# Editing a helical minibinder against TsaE

A protein surface that mixes hydrophobic side chains with charges and exposed backbone poses a chemical problem. A binder must cover the nonpolar parts while offering partners to the polar groups it takes out of water. The target here, the tRNA threonylcarbamoyladenosine biosynthesis protein TsaE from Candidatus Dependentiae, presents such a surface to an 89-residue minibinder.

Target sequence: MKTIIYSLDTLDAVVEEIYSLLNTSSVFTFSGNLGAGKTTFIKRLLLRCQVEGLVTSPTFTYVVNYTNKQGQSFYHYDLYRINQQAEFLRAGLDEFLYVPHSWSFIEWPEIIMPLLTQKACYITLEYHGEHERMLRYSFSTDINNI

Starting binder: MMEEYIRLVLIAKKKYGIDLLKALDKYNDEAQKEVLSEEELKRFEEINAKAKAGEEVSDEDKEFASEARIRILMRIIKKAIKEYEEENQ

Modelled complex:
């Protein structure tokens, strides 16, 4: 497990560290306080991945797909509206997990934790005083550090 | 709370090999009633119905529903672990 304290001025350094973990895991879950910056962090990470055409389709409330010029795919999940694992499966959302050359960034991950079959990076974002955030991360392969 | 939930998922899956999808189906109704009061359960159901319908849900209600979900899921996994241990003692 690793803990990083950061501010808006140092956000990009933390984004770079998480970006370096993409070679280790293809699934990243984002948990933590409301307003702690999960969506903002994911957007900065997507920008670091050099994704193209961030035109948001209004028709999908669960997952948005991004690609870059290298042919890599990035799936940003927001599972707030899904309450049960069966709903996730019926919507076919599991089909985007573990696609070759793809990465998944998942907000509100609680209902899909039982479905994750490969190494995942669990990220928690919390307030750390008025102007800072605390990011903690650990991997699913390390039971003792969770 | 999320960290404890993650730990329980990993113990159930990796240490005990428990089929969590079956456990979720089997224990969901019982676990909800065990961890939520009747008033909390009614609120939880109302929030979930709004979310499913695509209606706007306040930040406060989103946080309540997320915490309730985690509590229910942890109870389900604890029940599945207990069942496994009783069958394999």
């Amino acid at each position: 497990m690793k803990t990083i304290i950061y501010s808006l001025d140092t956000l990009d350094a933390v984004v770079e560290e998480i970006y370096s973990l993409l070679n280790t895991s293809s699934v990243f879950t984002f948990s933590g306080n409301l307003g702690a910056g999960k969506t903002t962090f994911i957007k900065r990470l997507l920008l670091r991945c050099q994704v193209e055409g961030l035109v948001t389709s209004p028709t999908f409330t669960y997952v948005v797909n991004y690609t870059n010029k290298q042919g890599q795919s990035f799936y940003h999940y927001d599972l707030y509206r899904i309450n049960q694992q069966a709903e996730f499966l019926r919507a076919g959302l599991d089909e985007f997990l573990y696609v070759p050359h793809s990465w998944s960034f998942i907000e509100w991950p609680e209902i899909i934790m039982p479905l994750l079959t490969q190494k995942a990076c669990y990220i928690t974002l919390e307030y750390h005083g008025e102007h800072e955030r605390m990011l903690r991360y650990s991997f699913s392969t390390d039971i003792n550090n969770i | 709370m999320m960290e404890e939930y993650i730990r329980l998922v990993l113990i159930a899956k990796k240490k005990y090999g428990i089929d969590l999808l079956k456990a979720l189906d089997k224990y969901n109704d019982e676990a909800q009633k065990e961890v939520l009061s009747e008033e909390e359960l009614k609120r939880f159901e109302e929030i979930n119905a709004k979310a499913k319908a695509g209606e706007e849900v306040s930040d406060e209600d989103k946080e309540f529903a997320s915490e309730a979900r985690i509590r229910i899921l942890m109870r389900i996994i604890k029940k599945a672990i207990k069942e496994y241990e009783e069958e394999n003692q």

All structures and outcomes below come from computed predictions of the interface, with no affinity measured. At the start, binder helices 1 and 2 lie against target M113, P114 and L115. Helix 3 meets the target loop holding Y80, R81 and N83, and helix 4 crosses target L34, W108 and E110. Each round edits the best binder so far, the incumbent, and is compared with it.

## Round 1: V9I

With V9I, predicted binding is stronger. Binder V9, in helix 1, rests against target M113, whereas isoleucine also reaches target P114. The extra methylene probably fills out this nonpolar contact while preserving the branched shape. Nearby, binder Y5 also gains contact with target P114, and binder M2 trades target E110 for M113. V9I is carried forward.

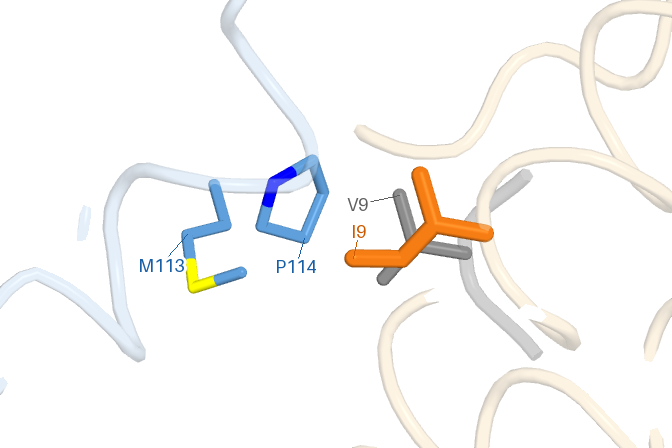
V9I beside target M113 and P114, with the old side chain gray, the new one orange and target residues blue. Each close-up shows one of several predicted models, with close polar atoms joined by dashes; some don't hold up in repeat predictions, and the text doesn't count them.

## Round 2: Y5W, L24N, E63K and S66V

Together, Y5W, L24N, E63K and S66V make predicted binding far weaker, and the binder can no longer be placed reliably. In the incumbent, Y5 hydrogen-bonds to the backbone of target E110, and binder S66 bonds to the same glutamate. Removing both hydroxyls may be costly, but the other edits alter contacts with target Q85, P114 and L34, so the cause is not isolated.

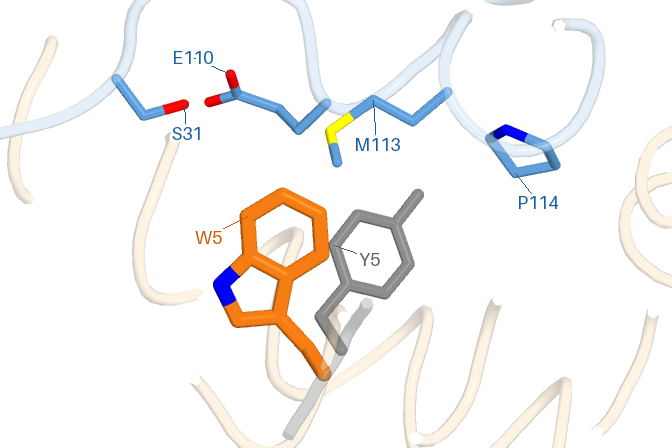
Y5W laid onto the incumbent's pose, with target S31, E110, M113 and P114.

## Round 3: N48F

N48F is predicted to destabilize the complex severely. Binder N48, in helix 3, sits against target N83, and the variant has no dependable pose. A small amide suits a polar loop, so a reasonable inference is that the phenyl ring is too bulky or too nonpolar here.

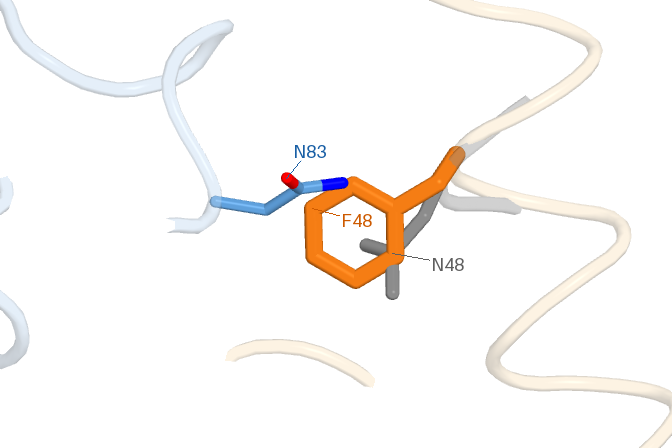
N48F laid onto the incumbent's pose, next to target N83.

## Round 4: L24Y

The modelled interface improves with L24Y. The helix 2 leucine touches target Q85 and P114; tyrosine keeps Q85 and contacts target I111 in place of P114. Binder L21 also picks up target L89. A ring with a polar tip may suit this boundary between a glutamine and a hydrophobic side chain. The incumbent now carries V9I and L24Y.

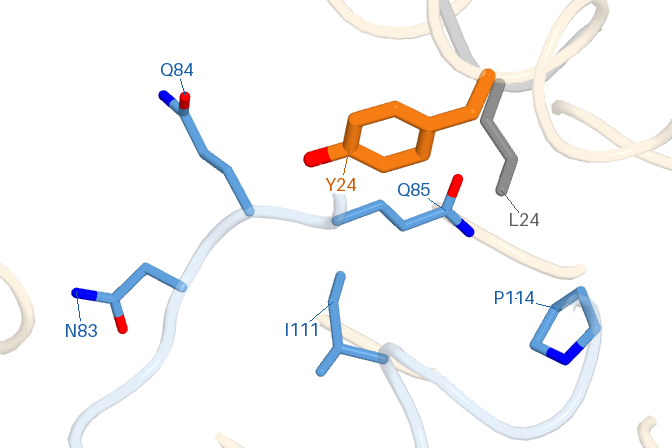
L24Y among target N83, Q84, Q85, I111 and P114.

## Round 5: L73N

After L73N, the modelled interface deteriorates sharply. Binder L73, in helix 4, leans on target I111, whereas asparagine only grazes target E110 and I111. The salt bridge from binder R69 to target E110 also disappears. Leucine seems to supply a hydrophobic contact and to support the neighboring ion pair, which an amide of similar size fails to do.

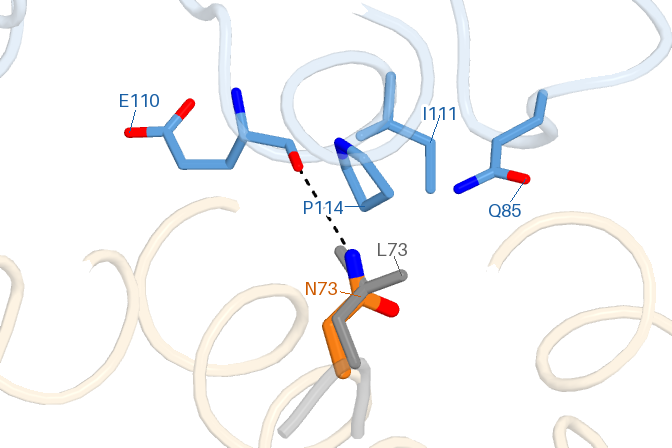
L73N with target Q85, E110, I111 and P114.

## Round 6: L10Q

L10Q leaves predicted binding essentially unchanged. In helix 1, leucine lies against target S140 and I146, while glutamine instead hydrogen-bonds to the S140 backbone. The polar bond apparently offsets the lost packing, and the incumbent keeps its leucine.

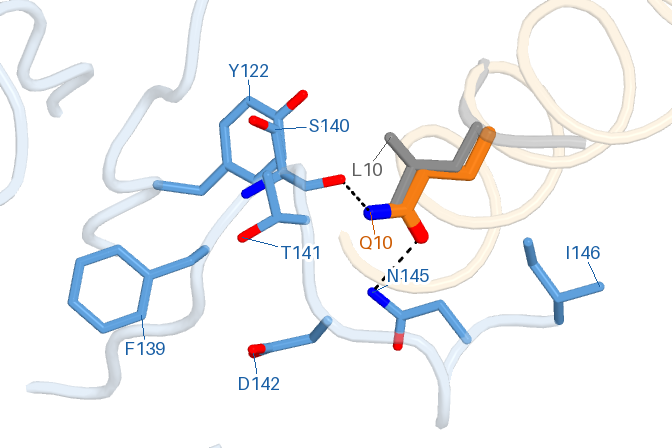
L10Q near target Y122, F139, S140, D142 and I146.

## Round 7: L10I

With L10I, the modelled interface holds about level. Isoleucine retains the contact with target S140 but gives up target I146, which suggests that touching I146 from this position contributes little. The edit is not kept.

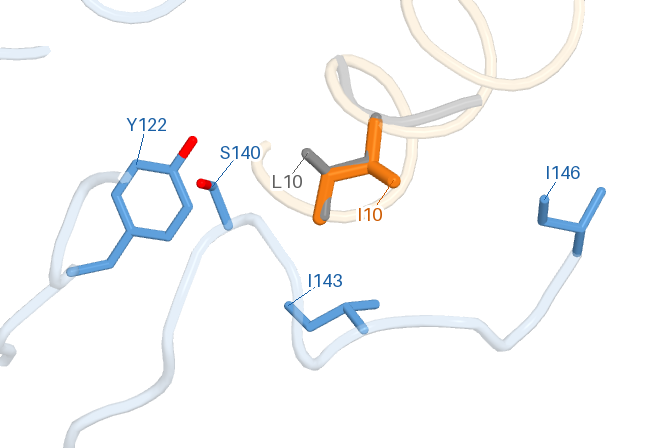
L10I near target Y122, S140, I143 and I146.

## Round 8: Y24F, M74K, K78E and Y84H

Combining Y24F, M74K, K78E and Y84H gives much weaker predicted binding and an uncertain pose. Of the original residues, only binder Y24 has steady target contacts, with Q85 and I111. Losing its hydroxyl may matter, or the helix 4 edits may disturb the binder's own fold. The contacts alone do not explain so large a loss.

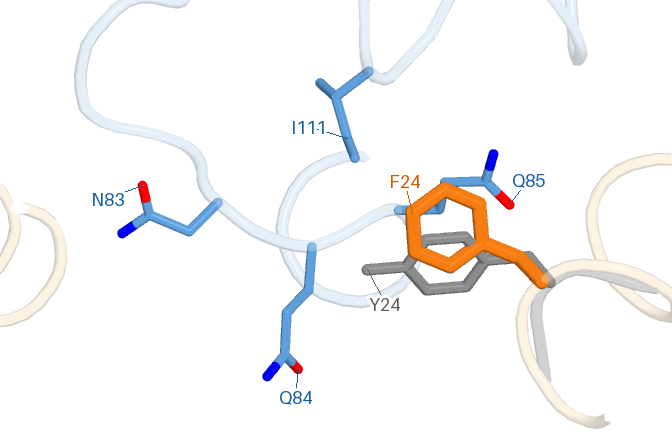
Y24F laid onto the incumbent's pose, with target N83, Q84, Q85 and I111.

## Round 9: I9V, Y24A, E63A and S66F

The set I9V, Y24A, E63A and S66F is predicted to destabilize the complex greatly, leaving no trustworthy arrangement. The first three edits shorten side chains that touch target M113, P114, Q85, I111 and L34. S66F replaces a hydroxyl bonded to target E110 with a large ring beside target W108. Both lost packing and crowding are plausible causes.

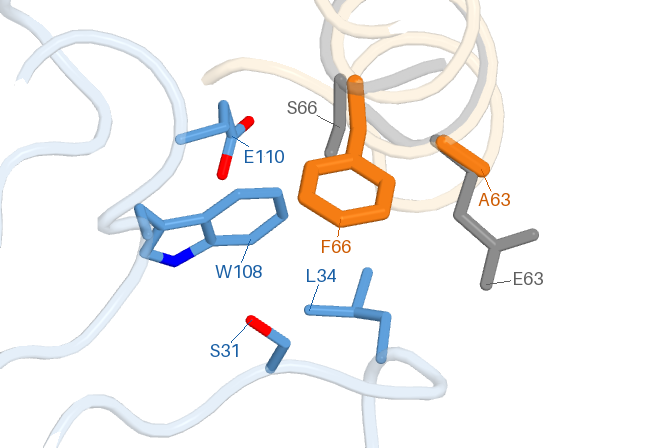
S66F and E63A laid onto the incumbent's pose, with target S31, L34, W108 and E110.

## Round 10: R7I

Predicted binding is far weaker with R7I. The variant cannot be positioned with confidence, although binder R7 merely brushes target I146 in the incumbent. That contact does not account for the result. The lost charge, or isoleucine's lower helix propensity, might affect helix 1.

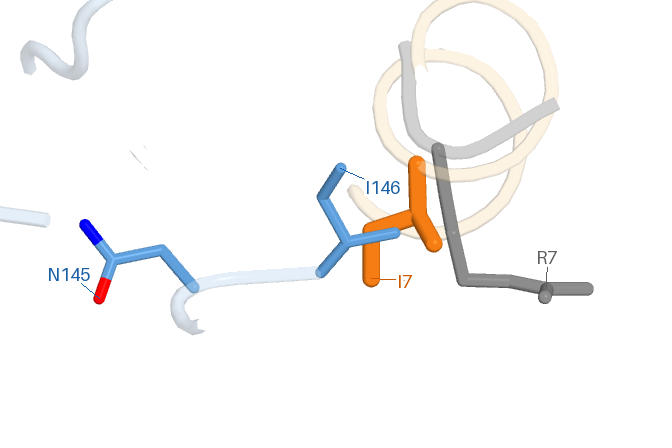
R7I laid onto the incumbent's pose, beside target N145 and I146.

## Round 11: Y24F

Y24F alone weakens predicted binding. Phenylalanine keeps target Q85 but contacts target P114 instead of I111, as the original leucine does, and binder E63 loses its contact with target L34. Because the edit removes only the hydroxyl, that group appears to favor the placement against I111, although no hydrogen bond from it to the target is identified. Tyrosine stays.

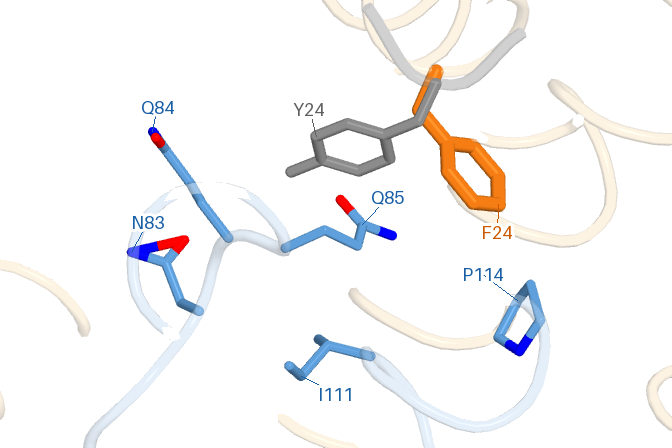
Y24F among target N83, Q84, Q85, I111 and P114.

## Round 12: K13M, E55W, E63V and R69Y

Under K13M, E55W, E63V and R69Y, the modelled interface deteriorates drastically, and no reliable pose emerges. Every edit removes a charge. Methionine cannot reproduce the hydrogen bonds from binder K13 to the backbone of target P114 and L116, nor can tyrosine replace the salt bridge from binder R69 to target E110. Either loss could contribute, as could the changes near target R81 and L34.

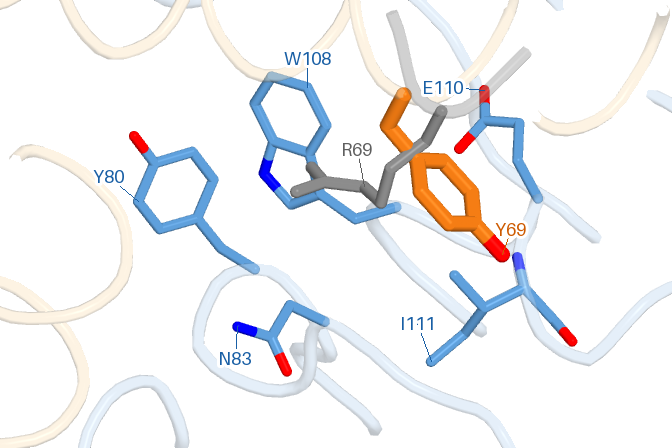
R69Y with target Y80, N83, W108, E110 and I111.

## Round 13: E3Y, A51E, G54Q and R69Y

E3Y, A51E, G54Q and R69Y jointly make predicted binding much weaker, with the binder's placement unresolved. The tyrosines remove the charges that pair binder E3 with target R136 and binder R69 with target E110. Binder A51 nestles against target Y80 and R81, with binder G54 close by, so larger side chains there may also crowd the target loop.

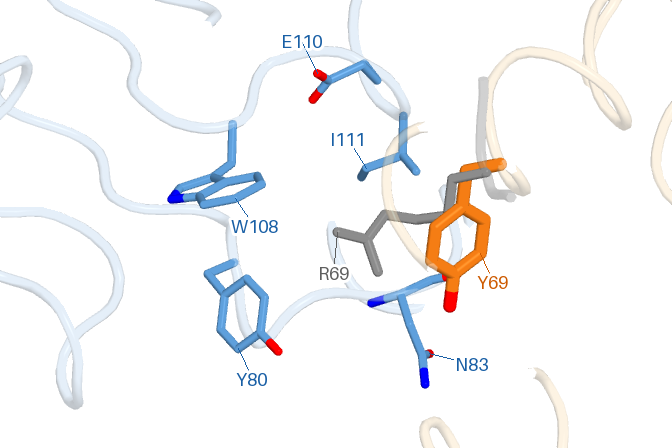
R69Y shown near target Y80, N83, W108, E110 and I111.

## Round 14: Y5N, Y24W, N48A and V57I

A large destabilization is predicted for Y5N, Y24W, N48A and V57I, and the new contacts cannot be assigned. Y5N removes a ring that covers target E110, M113 and P114, while N48A shortens the side chain facing target N83. The other edits add bulk near target Q85, I111 and Y80. The shape match may suffer at any of these places.

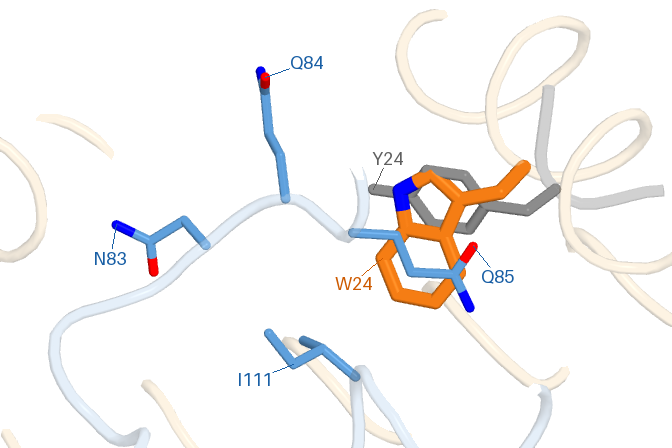
Y24W with target N83, Q84, Q85 and I111.

## Round 15: K13L, A51E, K52M and V57K

With K13L, A51E, K52M and V57K, predicted binding is again far weaker and the pose is unreliable. K13L removes the amine that bonds to target backbone. A51E and V57K put charges where small nonpolar side chains meet target Y80, while binder K52 only skims target E87 in the incumbent. The first three changes described look more disruptive, but none is tested alone.

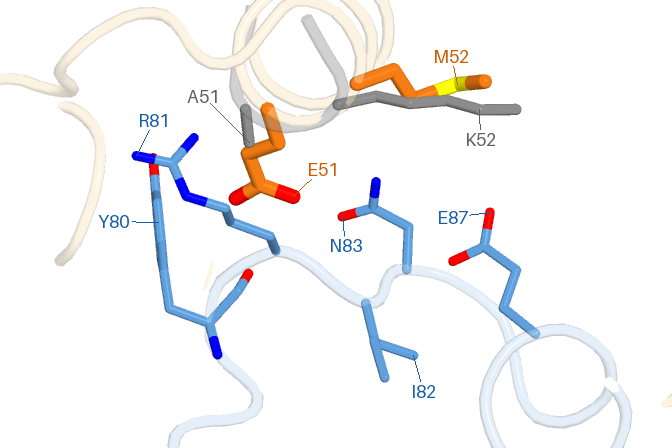
A51E and K52M laid onto the incumbent's pose, with target Y80, R81, I82, N83 and E87.

## Round 16: L10Q, K14N, Q32K and K78E

The combination L10Q, K14N, Q32K and K78E is predicted to stabilize the complex. Binder Q10 exchanges leucine's packing against target S140 and I146 for hydrogen bonds to the backbone of target F139 and D142. One helical turn away, binder N14 bonds to the backbone of target S140, which lysine scarcely reaches. Binder R69 also gains contact with target I111.

Amides can both donate and accept hydrogen bonds, so the pair may suit this stretch of backbone. L10Q alone is neutral in round 6, which implies that at least one companion edit matters. Binder positions 32 and 78 make no lasting target contact, but could act indirectly. All four edits enter the incumbent.

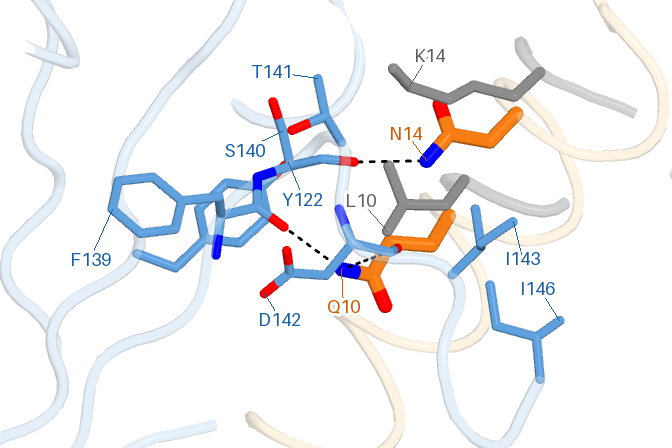
L10Q and K14N near target F139, S140, T141, D142 and I146.

## Round 17: Y24F

When Y24F is applied to the new incumbent, the modelled interface deteriorates. The ring again trades target I111 for P114. Binder Q10 shifts a backbone bond from target F139 to S140, and binder R69 gains a hydrogen bond to target N83, evidently without making up the loss. The agreement with round 11 supports a role for the hydroxyl, and tyrosine is retained.

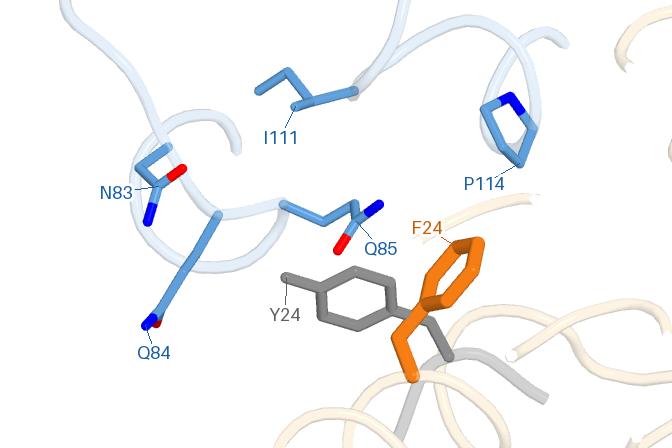
Y24F beside target N83, Q84, Q85, I111 and P114.

## Round 18: K13F, Y24S, D59F and L73K

K13F, Y24S, D59F and L73K yield far weaker predicted binding, without a credible pose. The binder loses the K13 amine that bonds to target backbone and the Y24 ring that meets target Q85 and I111. It also gains bulk beside target L34 and a charge beside target I111. Their separate effects are unknown, and the incumbent stands.

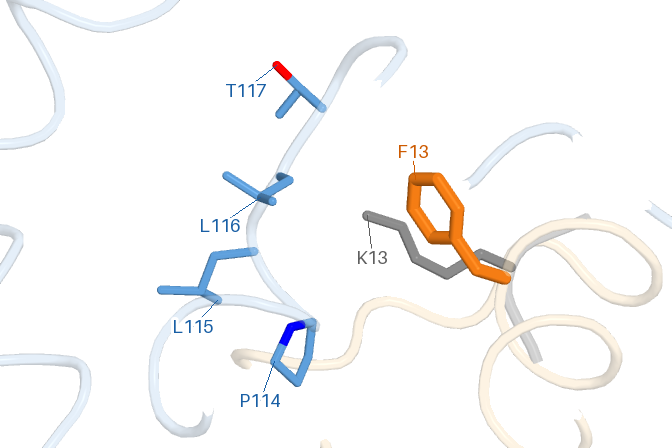
K13F laid onto the incumbent's pose, with target P114, L115, L116 and T117.

## The final design: V9I, L10Q, K14N, L24Y, Q32K and K78E

The best design is the incumbent from round 16. Its interface is modelled with confidence, and its predicted binding is far stronger than that of the starting binder.

Final sequence: MMEEYIRLIQIAKNKYGIDLLKAYDKYNDEAKKEVLSEEELKRFEEINAKAKAGEEVSDEDKEFASEARIRILMRIIEKAIKEYEEENQ

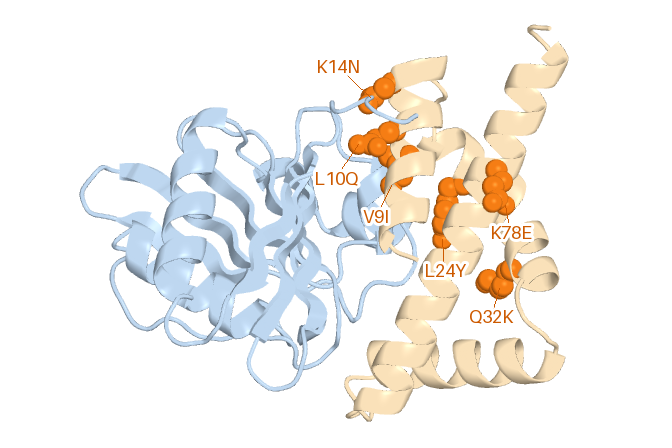
The final complex, with the target pale blue, the binder pale orange and side chains that differ from the start as orange spheres.

## What this target wants from a binder

The predictions favor close coverage of the hydrophobic patch formed by target I111, M113 and P114. Single edits support isoleucine over valine at binder position 9, tyrosine over leucine or phenylalanine at 24, and leucine over asparagine at 73.

Around that patch, the favored model supplies polar partners. Binder Y5, S66 and R69 engage target E110, binder E3 pairs with target R136, and binder Q10, K13 and N14 bond to target backbone. Small nonpolar side chains at binder positions 51 and 57 meet target Y80. These preferences are less certain because they rest on contacts and grouped edits, and position 10 alone accepts leucine, isoleucine or glutamine.

The predictions disfavor phenylalanine at binder position 48, isoleucine in place of R7, an amide at 73 and loss of the hydroxyl at 24. They also disfavor combinations that strip away the partners of target E110 or the amine of binder K13.